# Tuning a minibinder against RNA polymerase factor sigma-70

The binder covered a largely hydrophobic patch of helix and strand, bordered by proline-rich loops and the C-terminal tail of the target chain. That surface belonged to RNA polymerase factor sigma-70 from Actinomycetota, of which the sequence shown may be one domain.

Target sequence: MSTRTTDEQVFRELADTYRHELHLHCYRILGSFTDAEDAVQETLLAAWRGLDGFEGCSSLRTWLCRIATNRCLNAQRDAGRRRPPEPVPPFDPPEPSLRGEMTWLQPYPDELLERVADSEPGPEARYGTREAIELAFITGLQLLPPRQAAALVLRDVLCFPADEVASMLGTTETAIKGILQRARASLDKHRDGAAHRPSPQERELTRRFADAFTAADLDGVLSLLTDDAWLAMPPAPHEYHGLAAIAGFLRVTMAIPVERFTVTPTRANNQPAFRCRHGETSAGLMVLTLDGDRIRAITRFLHQK

Starting binder sequence: SDYVVEARIRREGGKIHIRIRITDLDTGEVEIIRITLDDSLLRSVYPIILWTLDNRGVPPDNITIIYEN

Co-folded model of the target and the binder:
């Protein structure tokens, strides 16, 4: 037996140290928990195969992030973005509806943030780790060109030096500065309209929501929403903006009886959430975006575990 | 678990009628769900179906949508 089998085991242990950090990085770029899992697996396999070529000019963390970043960018180019099929009715065209574009969006459970190594950049990071996983941040990244999103995460969340970011992305430091300026402006503008603003009464607000929702108390749910609230349900591309649209949708769905449906409080994307179940089977995950003492958005991720 | 879902949609008298038939392939059990919508909710038919299936833990992998006249 060669020493490579023992080196294989040592590498796997070291790589597993970075697995959760790499997964979060891939999740920010891809917006999809399961696509990020695939990207991490491919990253670690590629890194093992290329280990003899690792020159030590950079840290193992930097090298792994470079591989992961490029795997994510390739995955976005090669796979395209999936949409669930939407049947076209054989009668007159429907009214215009507001459609979300991000059918691939998946939640990131907060419990997995605890597994990220405490190598967080200091207060000089433009965006904190928890801030940079909120839904408005993740959706803002998905609206950027993929290379711009990657550059922003590497520089402004992970604090890689601009020359390293340029090297990872195969461009110049001057180009990175321009990319970052545009990406920051676009992201910050998107977040202004959609950001989560936590409340000291978060526990009470989420309790009232859960009680009203499970009791099919539509007025109770609506009373907790801001006037400009919206409802989204990835992977379905439909969004309902404003109390009247939300009420129209929920009036129908909440009137349909269902046995053994339960909600359990949890957290995802640094926001309050509920795990929905039908008996023992997952029935989605619902994430709330707060605006102080009111709910600004309900995002139900359909068919999530 | 494996499911087959058939949703039949009929538009009549300013209303939309949805009949969802969920068959559990492991047990053979069948559930029928009937939903009536105002015609103004035509664009909501598909997400209503998905939400309804999710509440029952049923993924949309084997769904057939049939529009009837």
């Amino acid at each position: 037996m060669s020493t490579r089998t023992t080196d294989e085991q040592v590498f796997r242990e070291l790589a597993d140290t970075y697995r959760h950090e790499l997964h979060l990085h891939c999740y920010r770029i891809l917006g999809s928990f399961t696509d990020a899992e695939d990207a991490v697996q491919e990253t670690l396999l590629a890194a093992w195969r290329g280990l003899d070529g690792f020159e030590g000019c950079s840290s193992l963390r930097t090298w792994l992030c470079r591989i992961a970043t490029n795997r994510c960018l390739n995955a976005q180019r090669d796979a395209g973005r999936r949409r669930p099929p939407e049947p076209v009715p054989p009668f007159d065209p429907p009214e215009p509806s507001l459609r979300g574009e991000m059918t691939w969006l998946q939640p990131y459970p907060d419990e997995l943030l605890e597994r990220v190594a405490d190598s967080e950049p200091g207060p000089e990071a433009r965006y904190g780790t928890r801030e940079a996983i909120e839904l408005a941040f993740i959706t803002g990244l998905q609206l950027l060109p993929p290379r711009q999103a990657a550059a922003l995460v590497l520089r402004d969340v992970l604090c890689f030096p601009a020359d390293e970011v340029a090297s990872m992305l195969g461009t110049t430091e001057t180009a990175i500065k321009g990319i970052l300026q545009r990406a920051r402006a676009s992201l910050d503008k998107h977040r202004d309209g959609a950001a989560h603003r936590p409340s000291p009464q978060e526990r009470e607000l989420t309790r009232r929501f859960a009680d009203a929702f499970t009791a099919a108390d539509l007025d109770g749910v609506l009373s907790l929403l801001t006037d400009d609230a919206w409802l989204a349900m990835p992977p379905a591309p439909h969004e309902y903006h404003g109390l009247a649209a939300i009420a129209g949708f929920l009036r129908v769905t909440m009137a349909i009886p269902v046995e053994r449906f339960t909600v359990t409080p949890t957290r995802a994307n640094n926001q309050p959430a509920f795990r929905c179940r039908h008996g023992e089977t997952s029935a989605g995950l619902m994430v709330l975006t707060l605006d102080g003492d009111r709910i600004r958005a309900i995002t139900r991720f359909l068919h999530q575990k | 678990s494996d499911y087959v879902v058939e949703a039949r949609i009929r538009r009549e008298g300013g209303k939309i009628h949805i009949r969802i038939r969920i068959t559990d392939l492991d047990t053979g059990e069948v559930e029928i769900i009937r939903i009536t919508l105002d015609d103004s909710l035509l664009r909501s038919v598909y997400p209503i179906i998905l939400w309804t299936l999710d509440n029952r833990g049923v993924p949309p992998d084997n769904i057939t949508i049939i529009y009837e006249n």

The 69-residue minibinder laid its helix across the patch, with its strands and loops touching the edges. All structures were computed, and each effect described here came from a prediction of the interface rather than from a measurement. Every variant was made from the baseline, meaning the best design up to that point, and compared with it.

## The binder helix and its flanks

R43V + I48K came out far behind the starting design in the prediction. In the binder helix, Arg43 had lain against target Pro94, Glu95 and Ser97, and Ile48 against target Phe249, Val252 and Thr253. The variant could not be placed reliably on the target. A charged lysine probably suited that nonpolar surface poorly, although the shorter side chain at 43 may also have contributed.

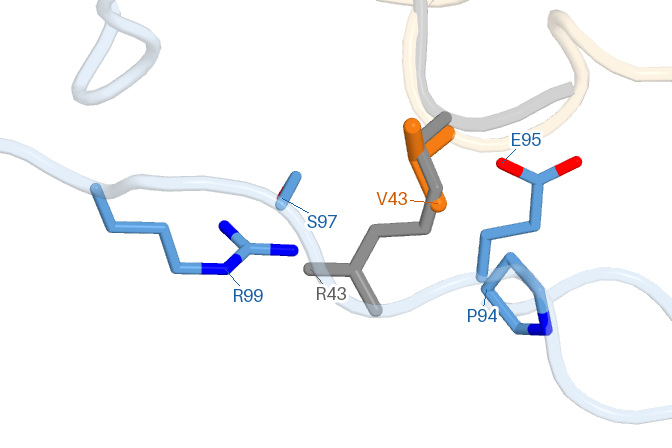
R43V laid onto the baseline pose near target Pro94, Glu95, Ser97 and Arg99, with the old side chain gray, the new one orange and target residues blue. These views use one predicted model apiece and draw its polar contacts as dashes; only those that persist from model to model count as bonds in the text.

S44Q + G57V was also predicted to be severely damaging. Binder Ser44 had hydrogen-bonded to target Tyr240, while Gly57, in the loop after the helix, had grazed target Thr281, Ser282 and their neighbours. Again no dependable binding arrangement emerged. Glycine permits turns that valine resists, which offered one possible explanation, but the two changes were not separated.

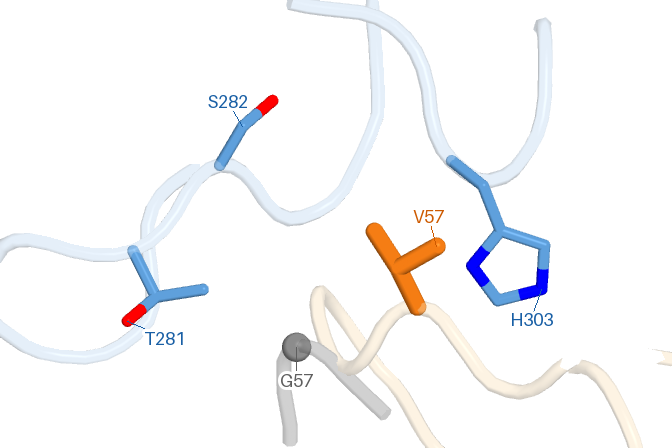
G57V laid onto the baseline pose beside target Thr281, Ser282 and His303.

L41M came out ahead in the prediction and became the baseline. In the loop before the binder helix, Leu41 had only brushed target Gly248 and Val252, whereas Met41 settled against Val252. Methionine's longer, unbranched chain probably reached this hydrophobic spot more easily. Binder Leu42 and Arg43 also gained contact with target Pro93, while Ser44 lost its packing against target Tyr240.

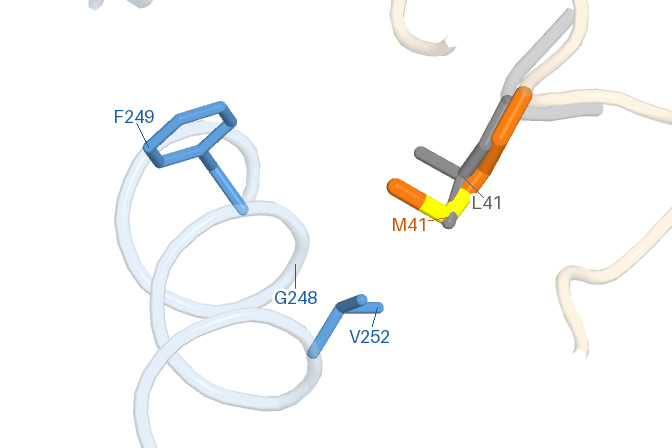
L41M with target Gly248, Phe249 and Val252.

Y46P + D54S was predicted to be advantageous, and both changes were carried forward with Met41. Binder Tyr46 had rested on target Glu86 and Pro87, and Pro46 met Phe91 and Pro94 instead. Farther along the helix, Ser54 gave up the aspartate's salt bridge to target Arg300 but hydrogen-bonded to that residue and to the backbone of target Ala283 and Leu302. A small hydroxyl group may have fitted this polar niche better, though either change could have supplied the gain.

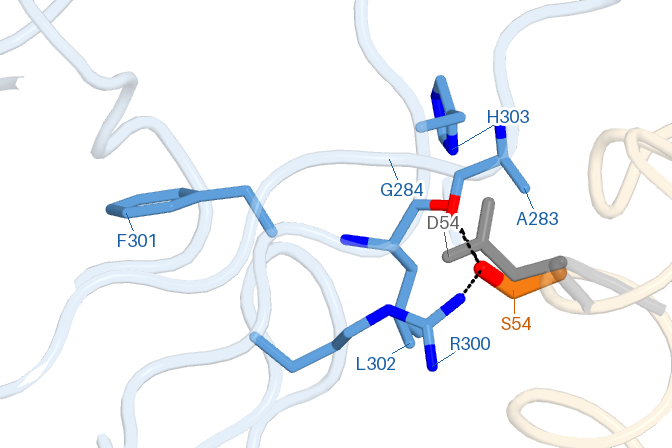
D54S among target Ala283, Gly284, Arg300, Leu302 and His303.

With L50F + N55P, the prediction fell far behind the new baseline. Binder Phe50 reached target Ala236 and His238, where leucine had made little contact. Pro55, however, traded asparagine's contact with target Phe261 and hydrogen bond to Arg300 for packing against His278 and Ala283. Neighbouring binder Arg56 lost hold of target Pro257 and Val258. Proline cannot donate a backbone hydrogen bond and may have distorted the end of the helix.

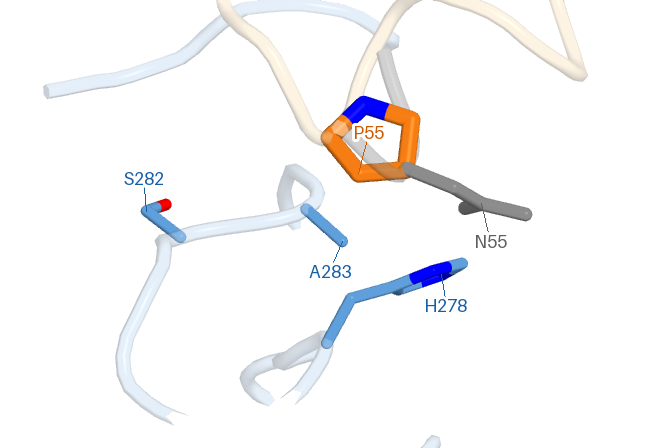
N55P near target His278, Ser282 and Ala283, with the earlier binder laid onto the new pose.

I33K was predicted to be tolerated, finishing about level with the baseline, and was not kept. On a binder strand, Ile33 had skimmed target Ile256, and lysine touched Pro257 just as lightly. Some contacts around the helix end were exchanged for others. This peripheral position probably left the new charge in water.

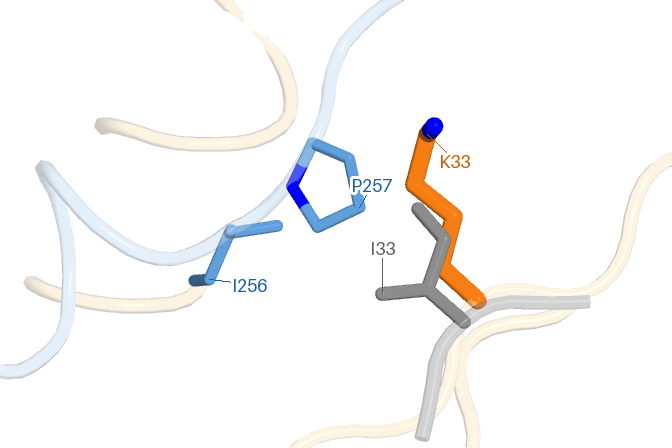
I33K beside target Ile256 and Pro257.

## The central pocket and its polar rim

S54W + I65L came out far behind in the prediction. Binder Trp54 lay against target Met233, Ala236 and Leu302, but the serine's hydrogen bonds disappeared and the binder shifted. On a binder strand, Leu65 lost isoleucine's faint contact with target Phe91. Excess bulk at 54 seemed the likelier cause, although it was not tested alone.

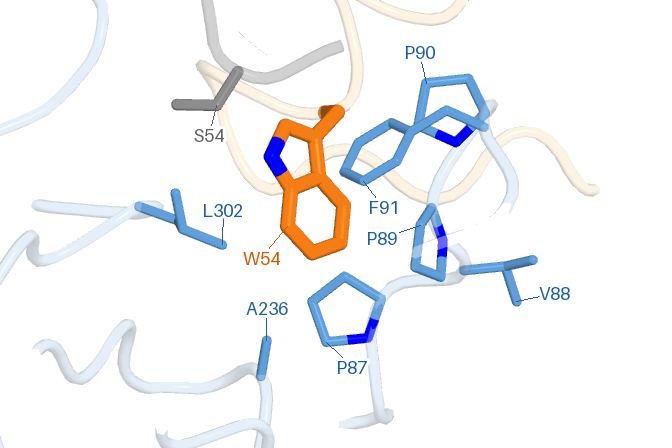
S54W with target Ala236, Leu302 and the loop from Pro87 to Phe91.

P46W + W51Y was predicted to be damaging. Binder Trp51 had filled a pocket lined by target Phe213, Leu231, Met233, Phe249, Thr253 and Arg300. Tyrosine added a hydrogen bond to Arg300 but no longer reached Phe213, Leu231 or Met233, suggesting that its smaller ring left hydrophobic space unfilled. Binder Trp46 also met target Pro87 in place of Phe91 and Pro94, so the cost may have been shared.

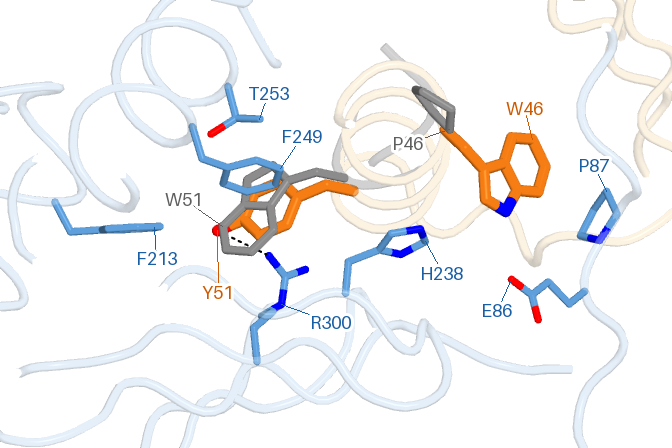
P46W + W51Y with target Glu86, Pro87, Phe213, Phe249, Thr253 and Arg300.

The single change W51D put the design far behind in the prediction. Binder Asp51 kept none of the tryptophan's pocket contacts, and the binder adopted a different pose. A short, charged side chain is costly to bury and cannot replace a broad aromatic surface, so the result pointed to Trp51 as an anchor.

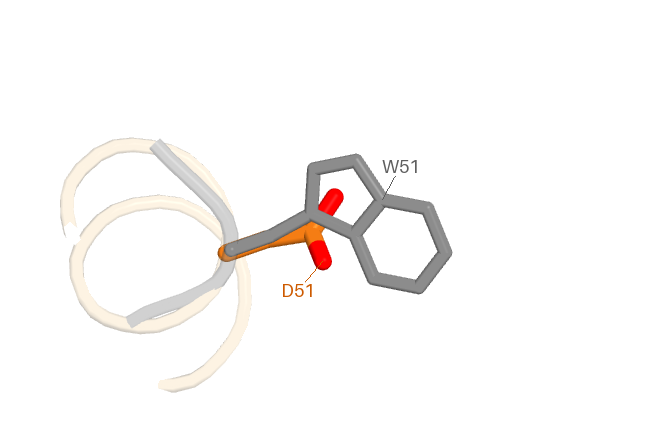
W51D, with the earlier binder laid onto the new pose.

## The target's tail and the facing loop

D39E + P60V came out ahead in the prediction, and both changes joined the baseline. Neither acidic residue at binder loop position 39 made a lasting target contact. Binder Pro60 had rested on target His303, whereas Val60 packed against Pro235 and Leu302 and formed a backbone-to-backbone hydrogen bond with His303. Binder Ser54 and Gly57 also gained hydrogen bonds to His303, and Asp2 gained a salt bridge to target Lys305. Replacing proline frees a backbone NH, which plausibly helped the loop pair with the tail, though Val60 was not tested alone.

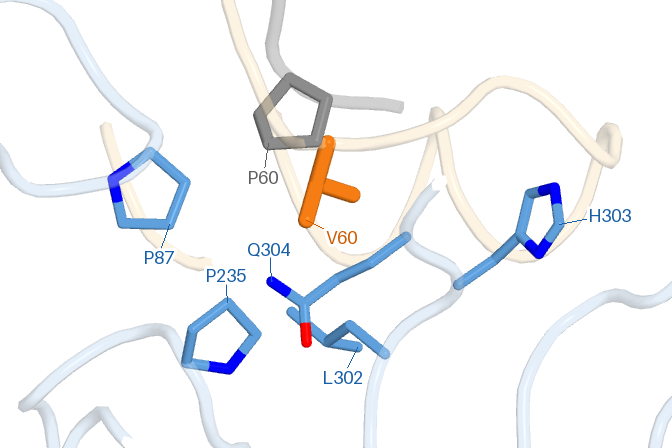
P60V with target Pro87, Pro235, Leu302, His303 and Gln304.

W51Y + G57Y was predicted to be strongly damaging. Binder Tyr51 again fell short of target Phe213, Leu231 and Met233, and also lost Leu250. Tyr57 leaned on target Thr281, Ser282 and His303 but lacked glycine's backbone hydrogen bond to His303. Binder Ser54 and Arg56 lost bonds to target Ala283 and His278, respectively. An underfilled pocket and a strained turn may both have mattered.

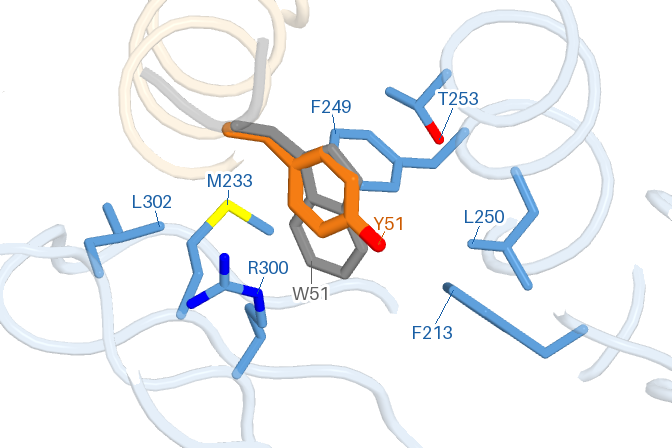
W51Y among target Phe213, Met233, Phe249, Leu250, Thr253 and Arg300.

P59G came out behind in the prediction. In the binder loop, Pro59 had nestled against target His303, Gln304 and Lys305. Glycine scarcely reached them, and the salt bridge from binder Asp2 to Lys305 vanished. The proline ring probably provided both a packing surface and useful stiffness.

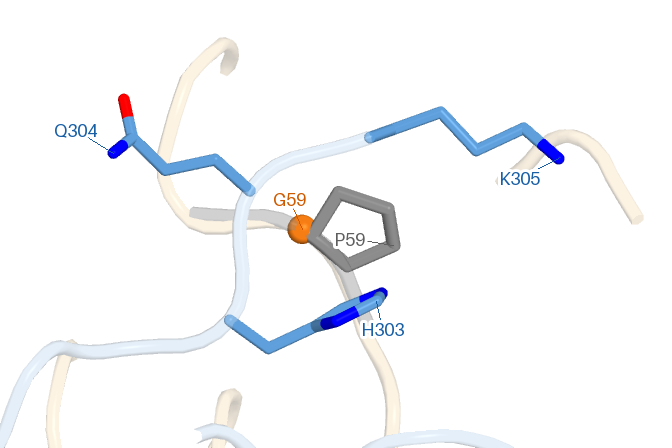
P59G beside target His303, Gln304 and Lys305.

For V58S, the predicted damage was large. Both valine and serine at this binder loop position made only glancing contact with target His303, and binder Asn55 even gained contact with target Val258. The contacts did not explain the result; valine may have supported the binder's own fold.

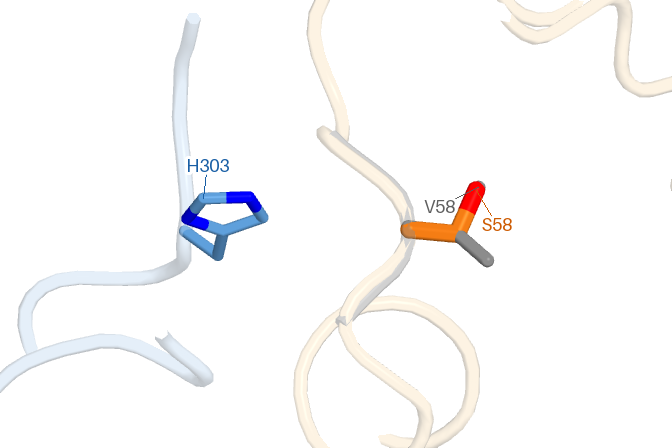
V58S beside target His303.

## Along the helix face

S44E + S54P finished far behind the baseline in the prediction. Binder Glu44 preserved the hydrogen bond to target Tyr240 and added packing against it. Pro54 lost serine's bonds to target Ala283, Arg300 and His303, and the binder shifted, breaking the links from its Asp2 and Gly57 to the target's tail. Proline, lacking a hydroxyl and fitting poorly late in a helix, was the more plausible cause.

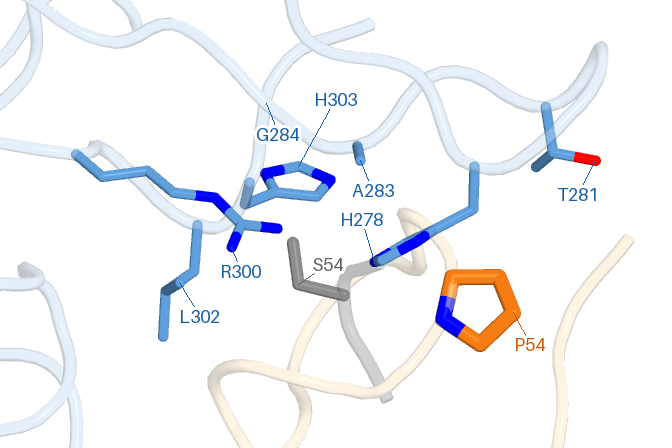
S54P with target His278, Ala283, Arg300, Leu302 and His303.

R43M + S54K was likewise predicted to be highly damaging. Binder Arg43 had rested on target Pro94, and Ser54 had held its hydrogen-bond network, but the variant yielded no trustworthy pose for comparison. A long, positive lysine beside target Arg300 could have caused crowding and repulsion, though a cost from Met43 could not be excluded.

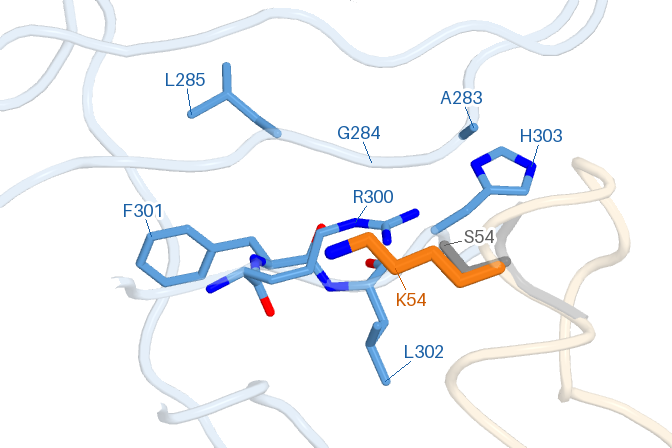
S54K laid onto the baseline pose near target Ala283, Arg300, Leu302 and His303.

P47Y came out behind in the prediction. In the binder helix, Pro47 had sat against target His238 and Phe249. Tyrosine retained both and added Met233 and Ala236, so lost contacts did not account for the decline. The compact proline may simply have suited the local shape better.

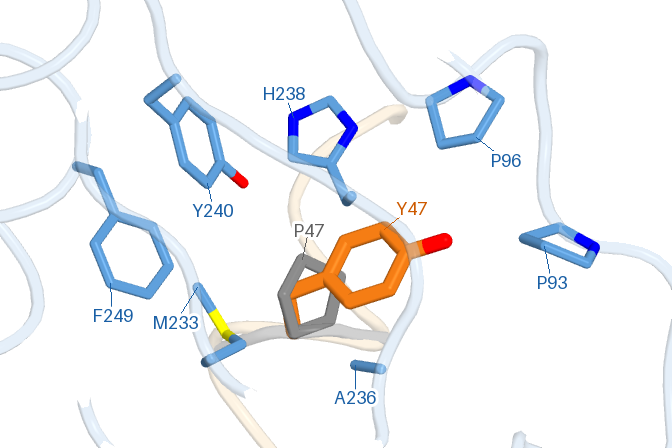
P47Y with target Met233, Ala236, His238, Tyr240 and Phe249.

## The whole interface

The best design carried D39E + L41M + Y46P + D54S + P60V. It came out far ahead of the start in the prediction, with a confidently modelled interface.

Final binder sequence: SDYVVEARIRREGGKIHIRIRITDLDTGEVEIIRITLDESMLRSVPPIILWTLSNRGVPVDNITIIYEN

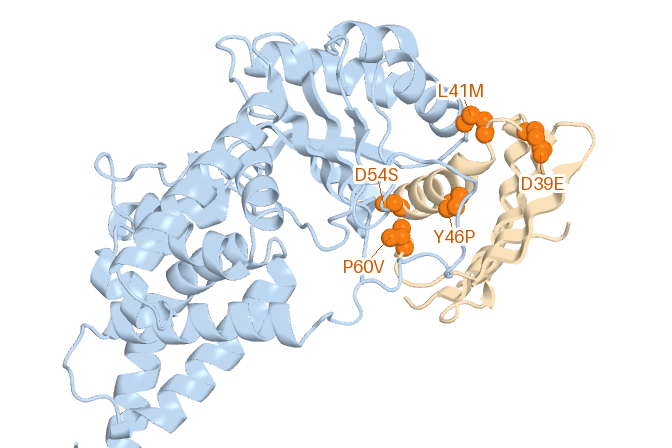
The final complex, with the target pale blue, the binder pale orange and side chains that differ from the start as orange spheres.

The predictions favored a hydrophobic centre, with binder Trp51 filling the pocket, Ile48 on the adjoining target helix and Met41 reaching target Val252. Around it, they favored compact Pro46 and Pro47, a small hydrogen-bonding serine at binder position 54, and Asn55 bonded to target Arg300. Along the target's tail, the preferred binder loop had glycine at 57, nonpolar valine at 58, rigid proline at 59 and valine at 60 with its backbone free to pair.

They disfavored aspartate at binder position 51, tyrosine at 47, serine at 58 and glycine at 59. With less certainty, because the changes came in pairs, they also argued against tyrosine at 51, lysine at 48, bulk at 54 or 57, and proline at 54 or 55.